Interviewer: The target is a yippee-like protein from candidate phyla bacteria, possibly a single domain of it. Its site is a set of strands bordered by loops and a helix.

The target sequence is: MANIKFKSDKYKKSRGGYSRLLDIQCAKCGEHLFFYQKDGPGILKRMYLDRIYESDKYSKLENKALKTIPQLVCLKCNELLGVPYIYQKEDRLAFRLFVGGITKKIVKSK

The starting design, a 75-residue minibinder, is: GELNEALARRDERMQRAAYRRVRDIMEYRLDELDSPAIQREIERLFVIGERYRNRARRYRGLMTEEDEQEEAEQQ

Predicted complex (target, then binder):
């Protein structure tokens, strides 16, 4: 596991002001996909593209054109897990997740 | 019971229909993906699908504490 440094933005305080690192896995086959920085509490409904870490395919997409961003699929079994879209409330790129497609575990960070 | 299972299967069909409409947008309306109206429709369809999935699970007695939290946050 790489040494991941958390990012911040203007919405972090409204989300509780803390972050956790999550190990994201496909619920169907168990394959590890990447790590994700979750700001604050709550259920994971979407993943912001600028918070995805350690994926050759999915990291560093936050400045790409929406139409060029691939759908989120499991790297092993190809299960469709989410679609790219713009989260209107924060005007930022995210994957919107199909419910039940992923599992997550909290990982120690910092 | 048998009635609850039938209702759960009906709601699962509705969930799949909502998710299919999302896939149709991605396949046939990609040119419009930047539109705020299309972005709102995508979110609406996800919310609808999640409500049907949760109601189906409720009919089967399978709702978890995490599921209840997720449903409350959509409100």
């Amino acid at each position: 596991m790489a040494n991941i440094k958390f990012k911040s933005d203007k919405y972090k305080k409204s989300r509780g002001g803390y972050s956790r690192l999550l190990d994201i896995q496909c619920a169907k086959c168990g394959e590890h996909l990447f790590f994700y920085q979750k700001d604050g509490p709550g259920i994971l409904k979407r993943m912001y593209l600028d918070r995805i870490y350690e994926s050759d395919k999915y990291s560093k997409l936050e400045n790409k054109a929406l139409k060029t961003i691939p759908q989120l699929v499991c790297l092993k079994c190809n299960e469709l897990l989410g679609v790219p879209y713009i989260y209107q409330k924060e005007d930022r790129l995210a994957f919107r997740l199909f419910v039940g497609g992923i599992t997550k575990k909290i990982v120690k960070s910092k | 019971g048998e009635l609850n299972e039938a209702l759960a299967r009906r709601d699962e069909r509705m969930q799949r229909a909502a998710y299919r409409r999302v896939r149709d947008i991605m396949e046939y309306r990609l040119d419009e993906l930047d539109s705020p109206a299309i972005q709102r429709e995508i979110e609406r369809l996800f919310v609808i699908g999640e409500r049907y999935r949760n109601r189906a699970r409720r009919y089967r007695g399978l709702m978890t504490e995490e599921d209840e939290q997720e449903e409350a946050e959509q409100q």

How do they meet?

Designer: The binder's first two helices cover a hydrophobic patch around target Val83 and Phe98. Helix 2 also brings acidic side chains to target Arg46 and Arg96, while helix 3 lies by target Ile43 and Lys45. These structures, like every gain, loss or tie I describe, are computed rather than measured.

Interviewer: Were the binder to carry R21L/Q74N, how would it fare against the start?

Designer: Likely better, so this becomes the running best. In helix 3, Gln74 rests against target Lys45, and the shorter Asn74 hydrogen-bonds to it instead. Binder position 21 has no lasting target contact either way. The new bond may help, but the two mutations share the credit.

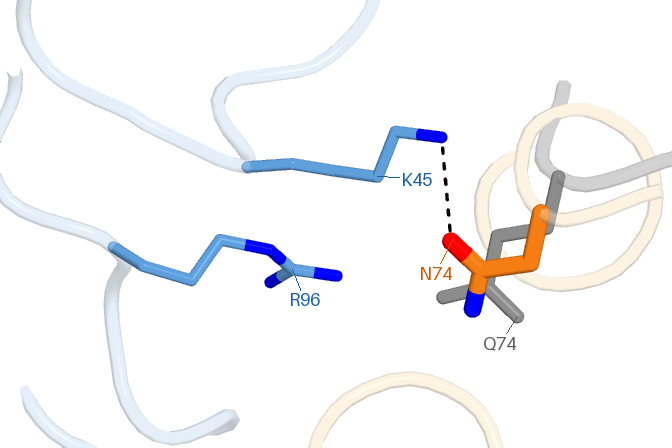
Q74N beside target Lys45 and Arg96, with the old side chain gray, the new one orange and target residues blue. Here and below, any dashes link polar atoms that lie close in one sampled model; the text counts only contacts that most of the models share.

Interviewer: What does adding D31A/F46W do to affinity?

Designer: Predicted affinity drops sharply, and the binder has no reliable placement. In the running best, its Asp31 makes a backbone hydrogen bond with target Lys67, and its Phe46, in helix 2, nestles among target Val83, Arg96, Leu97 and Phe98. Tryptophan may be too bulky for that space.

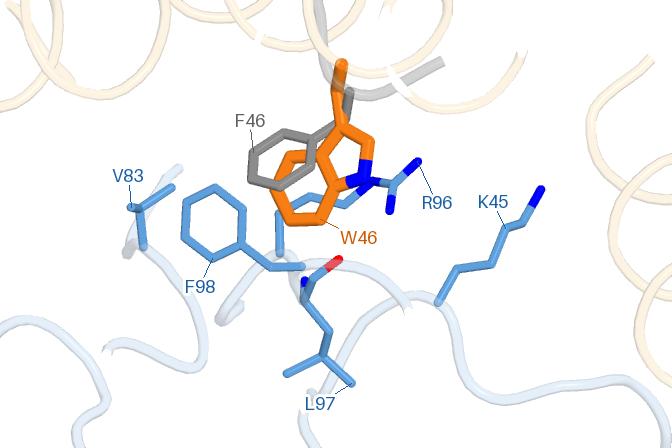
F46W overlaid on the earlier pose, among target Val83, Arg96, Leu97 and Phe98.

Interviewer: Does E43G/V47A/E70L retain, exceed or fall short of the running best's binding?

Designer: It is predicted to fall far short, with no dependable complex to inspect. Binder Glu43 ordinarily forms salt bridges with target Arg46 and Arg96 and a hydrogen bond with Tyr85. Glycine offers none of that and tends to loosen helices. That is my main suspect, though binder Val47, grazing target Arg96, and binder Glu70, against target Ile43, change too.

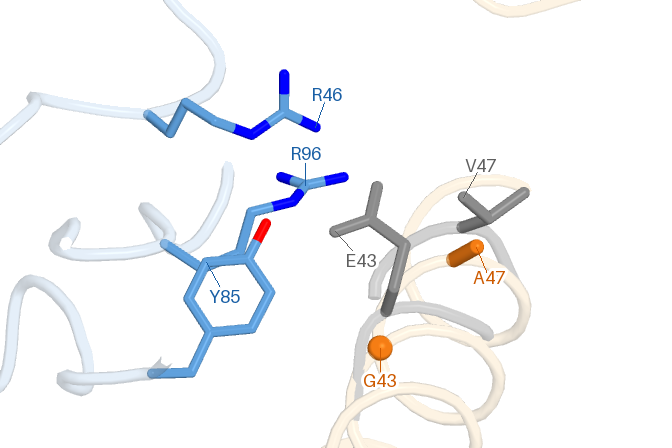
E43G/V47A overlaid on the earlier pose, near target Arg46, Tyr85 and Arg96.

Interviewer: How would the binder fare with R40Q/E43Q/F46M?

Designer: Likely far worse, and its position on the target becomes uncertain. Binder Arg40 only brushes target Gln88, so the other helix 2 mutations look more costly. Gln43 keeps glutamate's shape without the charge that suits the target's arginines, and Met46 replaces a flat ring with a flexible chain.

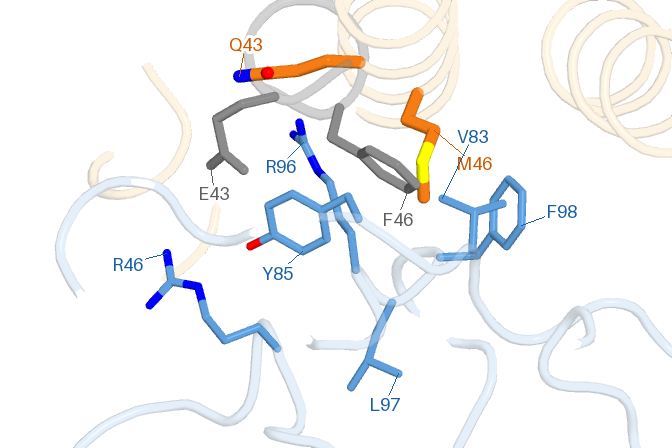
E43Q/F46M with target Arg46, Tyr85, Arg96 and Phe98.

Interviewer: What is the effect of Q39F/E70A on affinity?

Designer: Computed affinity decreases. In helix 2, Gln39 lies against target Ile86, whereas Phe39 reaches target Val83, Tyr85 and Arg96. Binder Ala70 still meets target Ile43. Meanwhile helix 1 loses contacts with target Val83, Pro84 and Val99, which suggests the new ring is accommodated at that helix's expense.

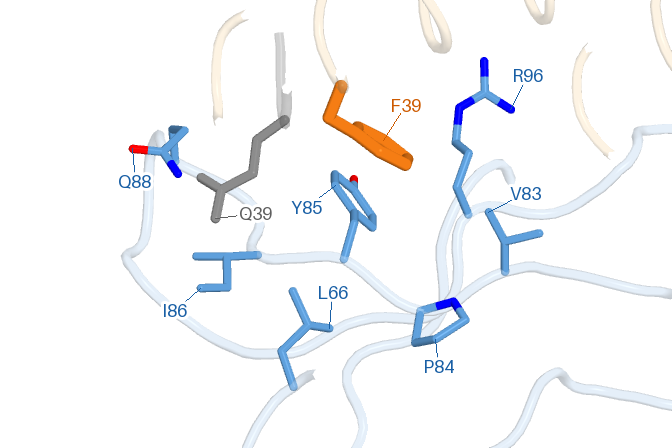
Q39F with target Val83, Tyr85, Ile86 and Arg96.

Interviewer: Does L30R/E50D match, beat or trail the running best?

Designer: It roughly matches it in predicted binding and is not carried forward. Binder Leu30 hardly reaches target Lys67, while Arg30 hydrogen-bonds to the backbone of target Ile69. Binder Asp50 keeps Glu50's salt bridge to target Arg96 but loses its contact with Val99. Other contacts come and go, so gains and losses may cancel.

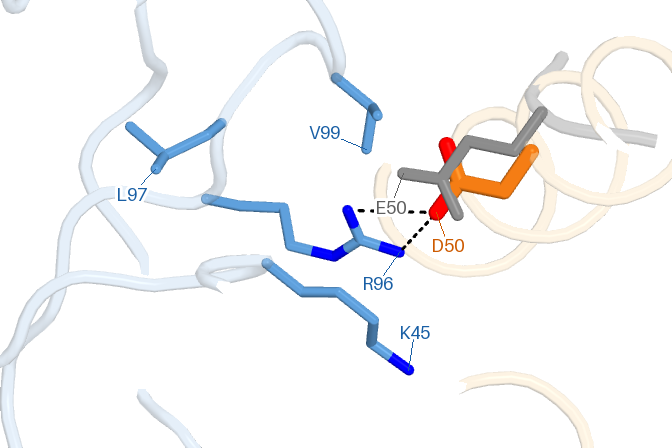
E50D beside target Arg96 and Val99.

Interviewer: Suppose the binder carries Q39V/E70W. How does it compare?

Designer: Likely much worse. Binder Gln39 and Glu70 sit against target Ile86 and Ile43 respectively, but there is no trustworthy structure showing their replacements. Valine's branching is unfavorable in helices and tryptophan needs room, so either could be responsible.

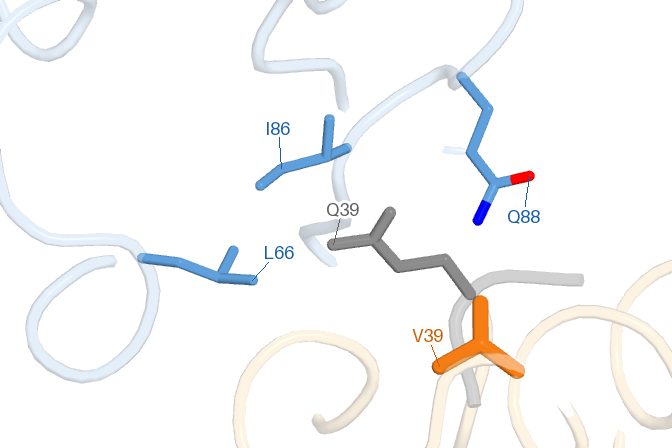
Q39V overlaid on the earlier pose, near target Leu66, Ile86 and Gln88.

Interviewer: How does affinity respond to M26A/D34T?

Designer: It is expected to decrease. Met26 in helix 1 covers target Val83 and Pro84, while Ala26 has only a backbone hydrogen bond with target Gln71. In the binder's loop, Thr34 sits closer to target Leu66 and Lys67 than Asp34 does. The lost hydrophobic cover plausibly outweighs that gain.

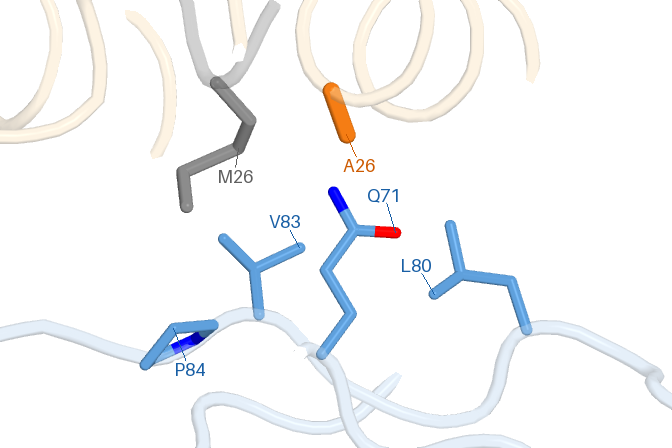
M26A with target Gln71, Val83 and Pro84.

Interviewer: Does Y19M/D31Y retain, exceed or fall short of the running best's binding?

Designer: It falls far short in the prediction. Tyr19 in helix 1 lies on target Phe98 and Val99 and hydrogen-bonds to the latter's backbone; Met19 keeps only the Phe98 contact. Binder Tyr31 merely skims target Lys67, losing Asp31's backbone hydrogen bond. Helix 1 seems to loosen at both places.

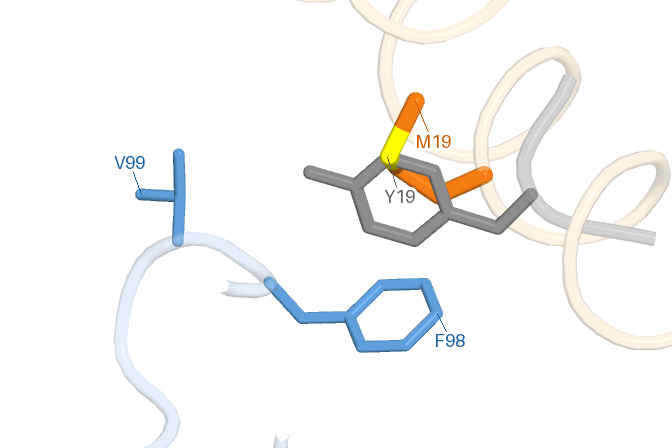
Y19M beside target Phe98 and Val99.

Interviewer: How would L30Q/E43H/E73W fare in this round?

Designer: Likely far worse. Binder His43 just grazes target Arg96, giving up Glu43's salt bridges and hydrogen bond. Binder position 73 trades a backbone hydrogen bond with target Lys45 for packing against target Lys89, and binder position 30 remains marginal. Mostly neutral histidine is probably a poor partner for the target's arginines.

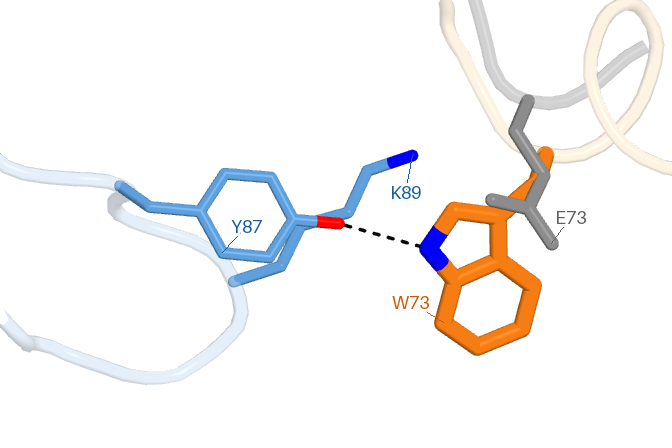
E73W near target Tyr87 and Lys89, with the old binder overlaid on the new pose.

Interviewer: What does Y19Q/E73K do to affinity?

Designer: Modelled affinity decreases. Binder Gln19 keeps touching target Phe98 but, like methionine, lets go of Val99. Binder Lys73 has no stable contact, where Glu73 has its backbone bond with target Lys45. Both losing the aromatic ring and putting a positive charge near that lysine could contribute.

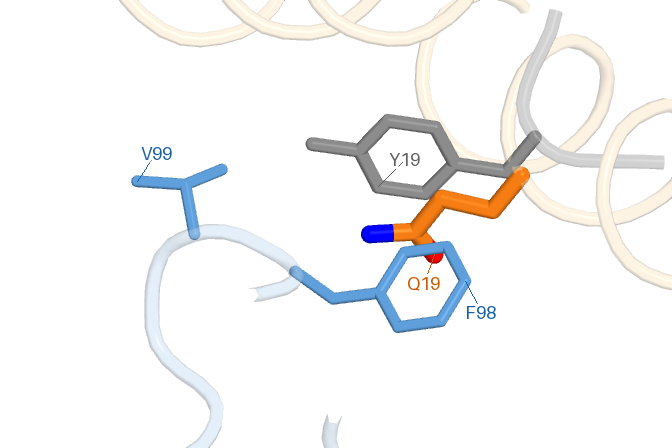
Y19Q beside target Phe98 and Val99.

Interviewer: Does E27R/L30R/D34T match, beat or trail the running best?

Designer: It beats it in predicted binding, and all three mutations are kept. In place of Leu30's glancing contact, binder Arg30 lies along target Lys67 and hydrogen-bonds to the backbones of Lys67 and Ile69. Arginine's reach and hydrogen-bond donors suit exposed carbonyls. Binder Asp31 loses its own bond to that lysine, Thr34 stays peripheral, and position 27 has no steady contact before or after. Arg30 is an attractive explanation, but it only ties when paired with E50D, so its contribution is unsettled.

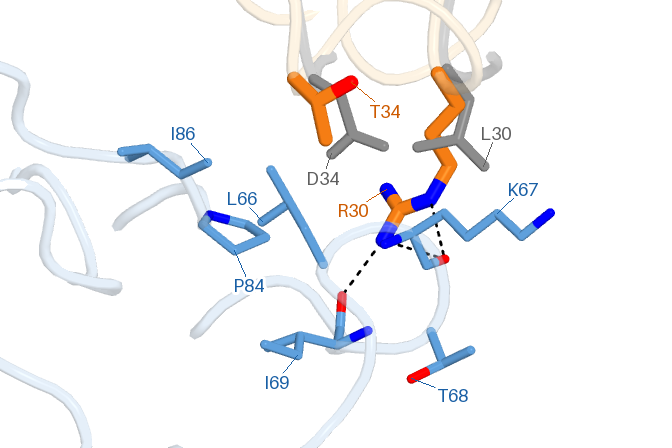
L30R/D34T with target Leu66, Lys67, Ile69 and Ile86.

Interviewer: Were that design to carry Q39T/R53I, how would it fare?

Designer: Likely worse. Binder Gln39 now touches target Ile86 and Gln88 and hydrogen-bonds to the latter; Thr39 touches target Tyr85 and Gln88 without the bond. Further along helix 2, Ile53 scarcely reaches target Val99, on which Arg53 rests. Both replacements may simply be too short.

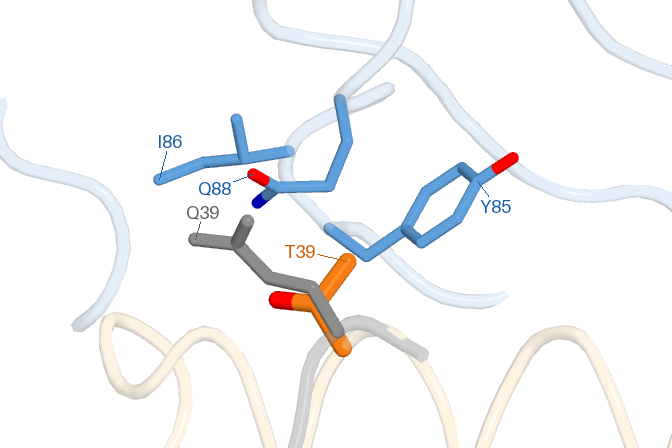
Q39T with target Tyr85, Ile86 and Gln88.

Interviewer: What is the effect of F46L/R53M on affinity?

Designer: A large predicted decrease. Binder Leu46 still meets target Arg96 and Phe98 but misses Val83 and Leu97, which phenylalanine also spans. Binder Met53 preserves the contact with target Val99, so I suspect an underfilled space around Leu46, although the mutations are not separated.

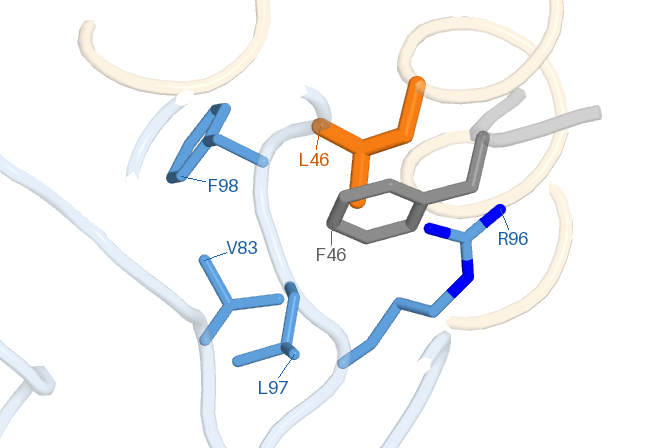
F46L among target Val83, Arg96, Leu97 and Phe98.

Interviewer: Does L33P/F46I retain, exceed or fall short of the running best's binding?

Designer: It is computed to fall far short. Binder Ile46 misses target Val83 and Leu97, just as leucine does. Binder Pro33 gives up Leu33's contact with target Leu66 and may distort the end of helix 1. Hydrophobicity alone appears insufficient at binder position 46, though the proline clouds that reading.

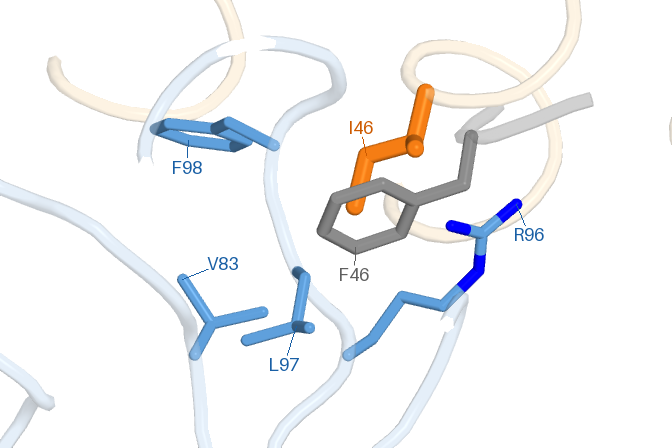
F46I among target Val83, Arg96, Leu97 and Phe98.

Interviewer: How would the binder do with Y19S/T34W/Q39S?

Designer: Likely far worse, and it shifts on the target. Its Trp34 leans on target Leu66, Lys67 and Pro84, where Thr34 makes only faint contacts. But its Ser19 loses the hydrogen bond to target Val99, and its Ser39 leaves target Ile86 and Gln88. A bulky loop residue combined with smaller side chains elsewhere may unseat the helices.

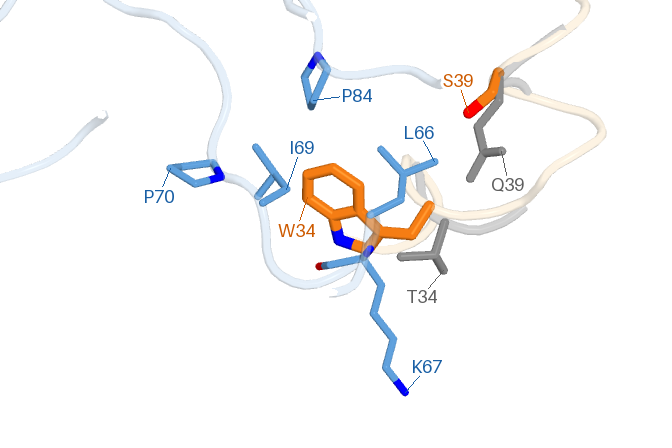
T34W/Q39S near target Leu66, Lys67 and Pro84, with the old binder overlaid on the new pose.

Interviewer: How does affinity respond to M26Y/E70L?

Designer: Predicted affinity increases, making this the running best. Binder Tyr26 keeps methionine's packing against target Val83 and Pro84 and adds a hydrogen bond to Pro84's backbone. Binder Leu70 keeps the contact with target Ile43 and extends to Lys45, whose long carbon chain suits a nonpolar neighbor. Either mutation could drive the gain, which comes even though binder Tyr19 loses its hydrogen bond to target Val99.

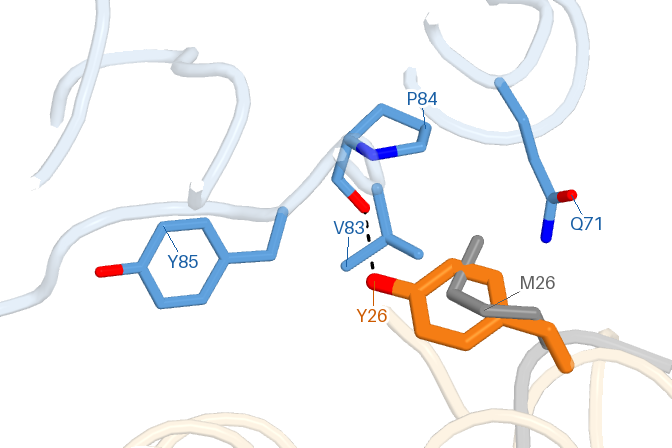
M26Y with target Gln71, Val83, Pro84 and Tyr85.

Interviewer: In this round, does E43D/R53Y/Q69W match, beat or trail that design?

Designer: It trails far behind in predicted binding. Binder Asp43 keeps the salt bridge with target Arg96 but loses target Arg46 and Tyr85, and binder Gln39 loses its hydrogen bond to target Gln88. Binder Tyr53 adds target Gly100 to its Val99 contact, and binder Trp69 adds target Gly42 to Ile43. That extra packing apparently cannot make up for a shorter acid, though the new rings could also be disruptive.

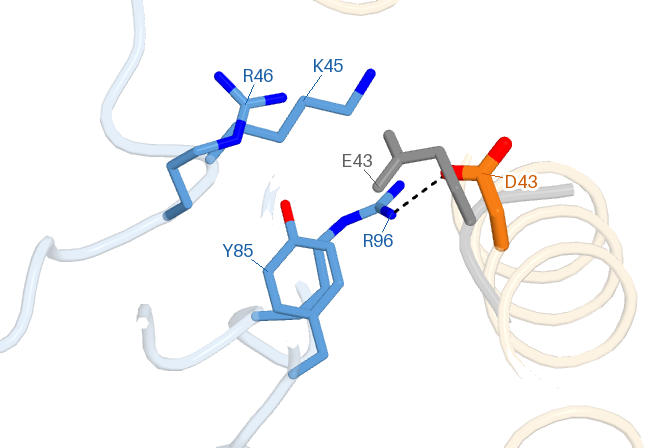
E43D with target Arg46, Tyr85 and Arg96.

Interviewer: Which design ranks highest overall?

Designer: The one carrying R21L/M26Y/E27R/L30R/D34T/E70L/Q74N. It is predicted to bind far better than the start, with a confidently modelled interface.

Its sequence is: GELNEALARRDERMQRAAYRLVRDIYRYRRDELTSPAIQREIERLFVIGERYRNRARRYRGLMTEEDEQLEAENQ

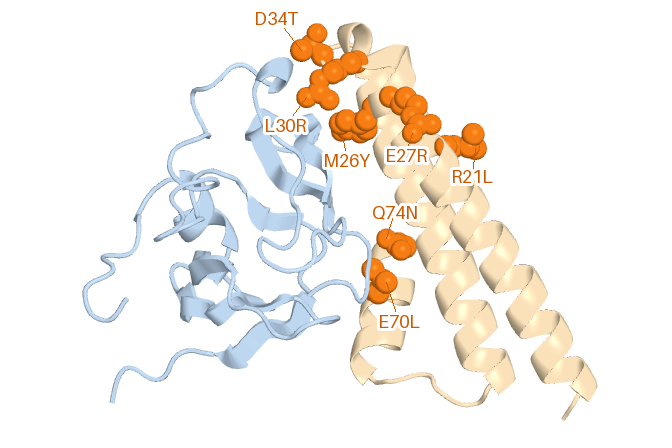
The final complex, with the target pale blue, the binder pale orange and side chains that differ from the start as orange spheres.

Interviewer: What does this target want from a binder?

Designer: The predictions favor a helix 2 built around Phe46, whose ring spans target Val83, Arg96, Leu97 and Phe98, and Glu43, with the charge and length to engage target Arg46, Tyr85 and Arg96. Every variant altering either fares far worse, though always alongside other mutations. They also favor keeping binder Gln39 beside target Ile86 and Gln88, an acid at binder position 50 for target Arg96, and the long binder Arg53 over target Val99.

In helix 1, they favor Tyr19's ring against target Phe98, along with side chains that reach the target's backbone: Tyr26 at target Pro84 and Arg30 at target Lys67. In helix 3, they favor nonpolar Leu70 against target Ile43 and a short amide, Asn74, bonding to target Lys45.

They argue against resizing binder Phe46, shortening or neutralizing Glu43, replacing Tyr19 or Gln39, and adding bulk that gains local contacts while pulling helix 1 off the hydrophobic patch.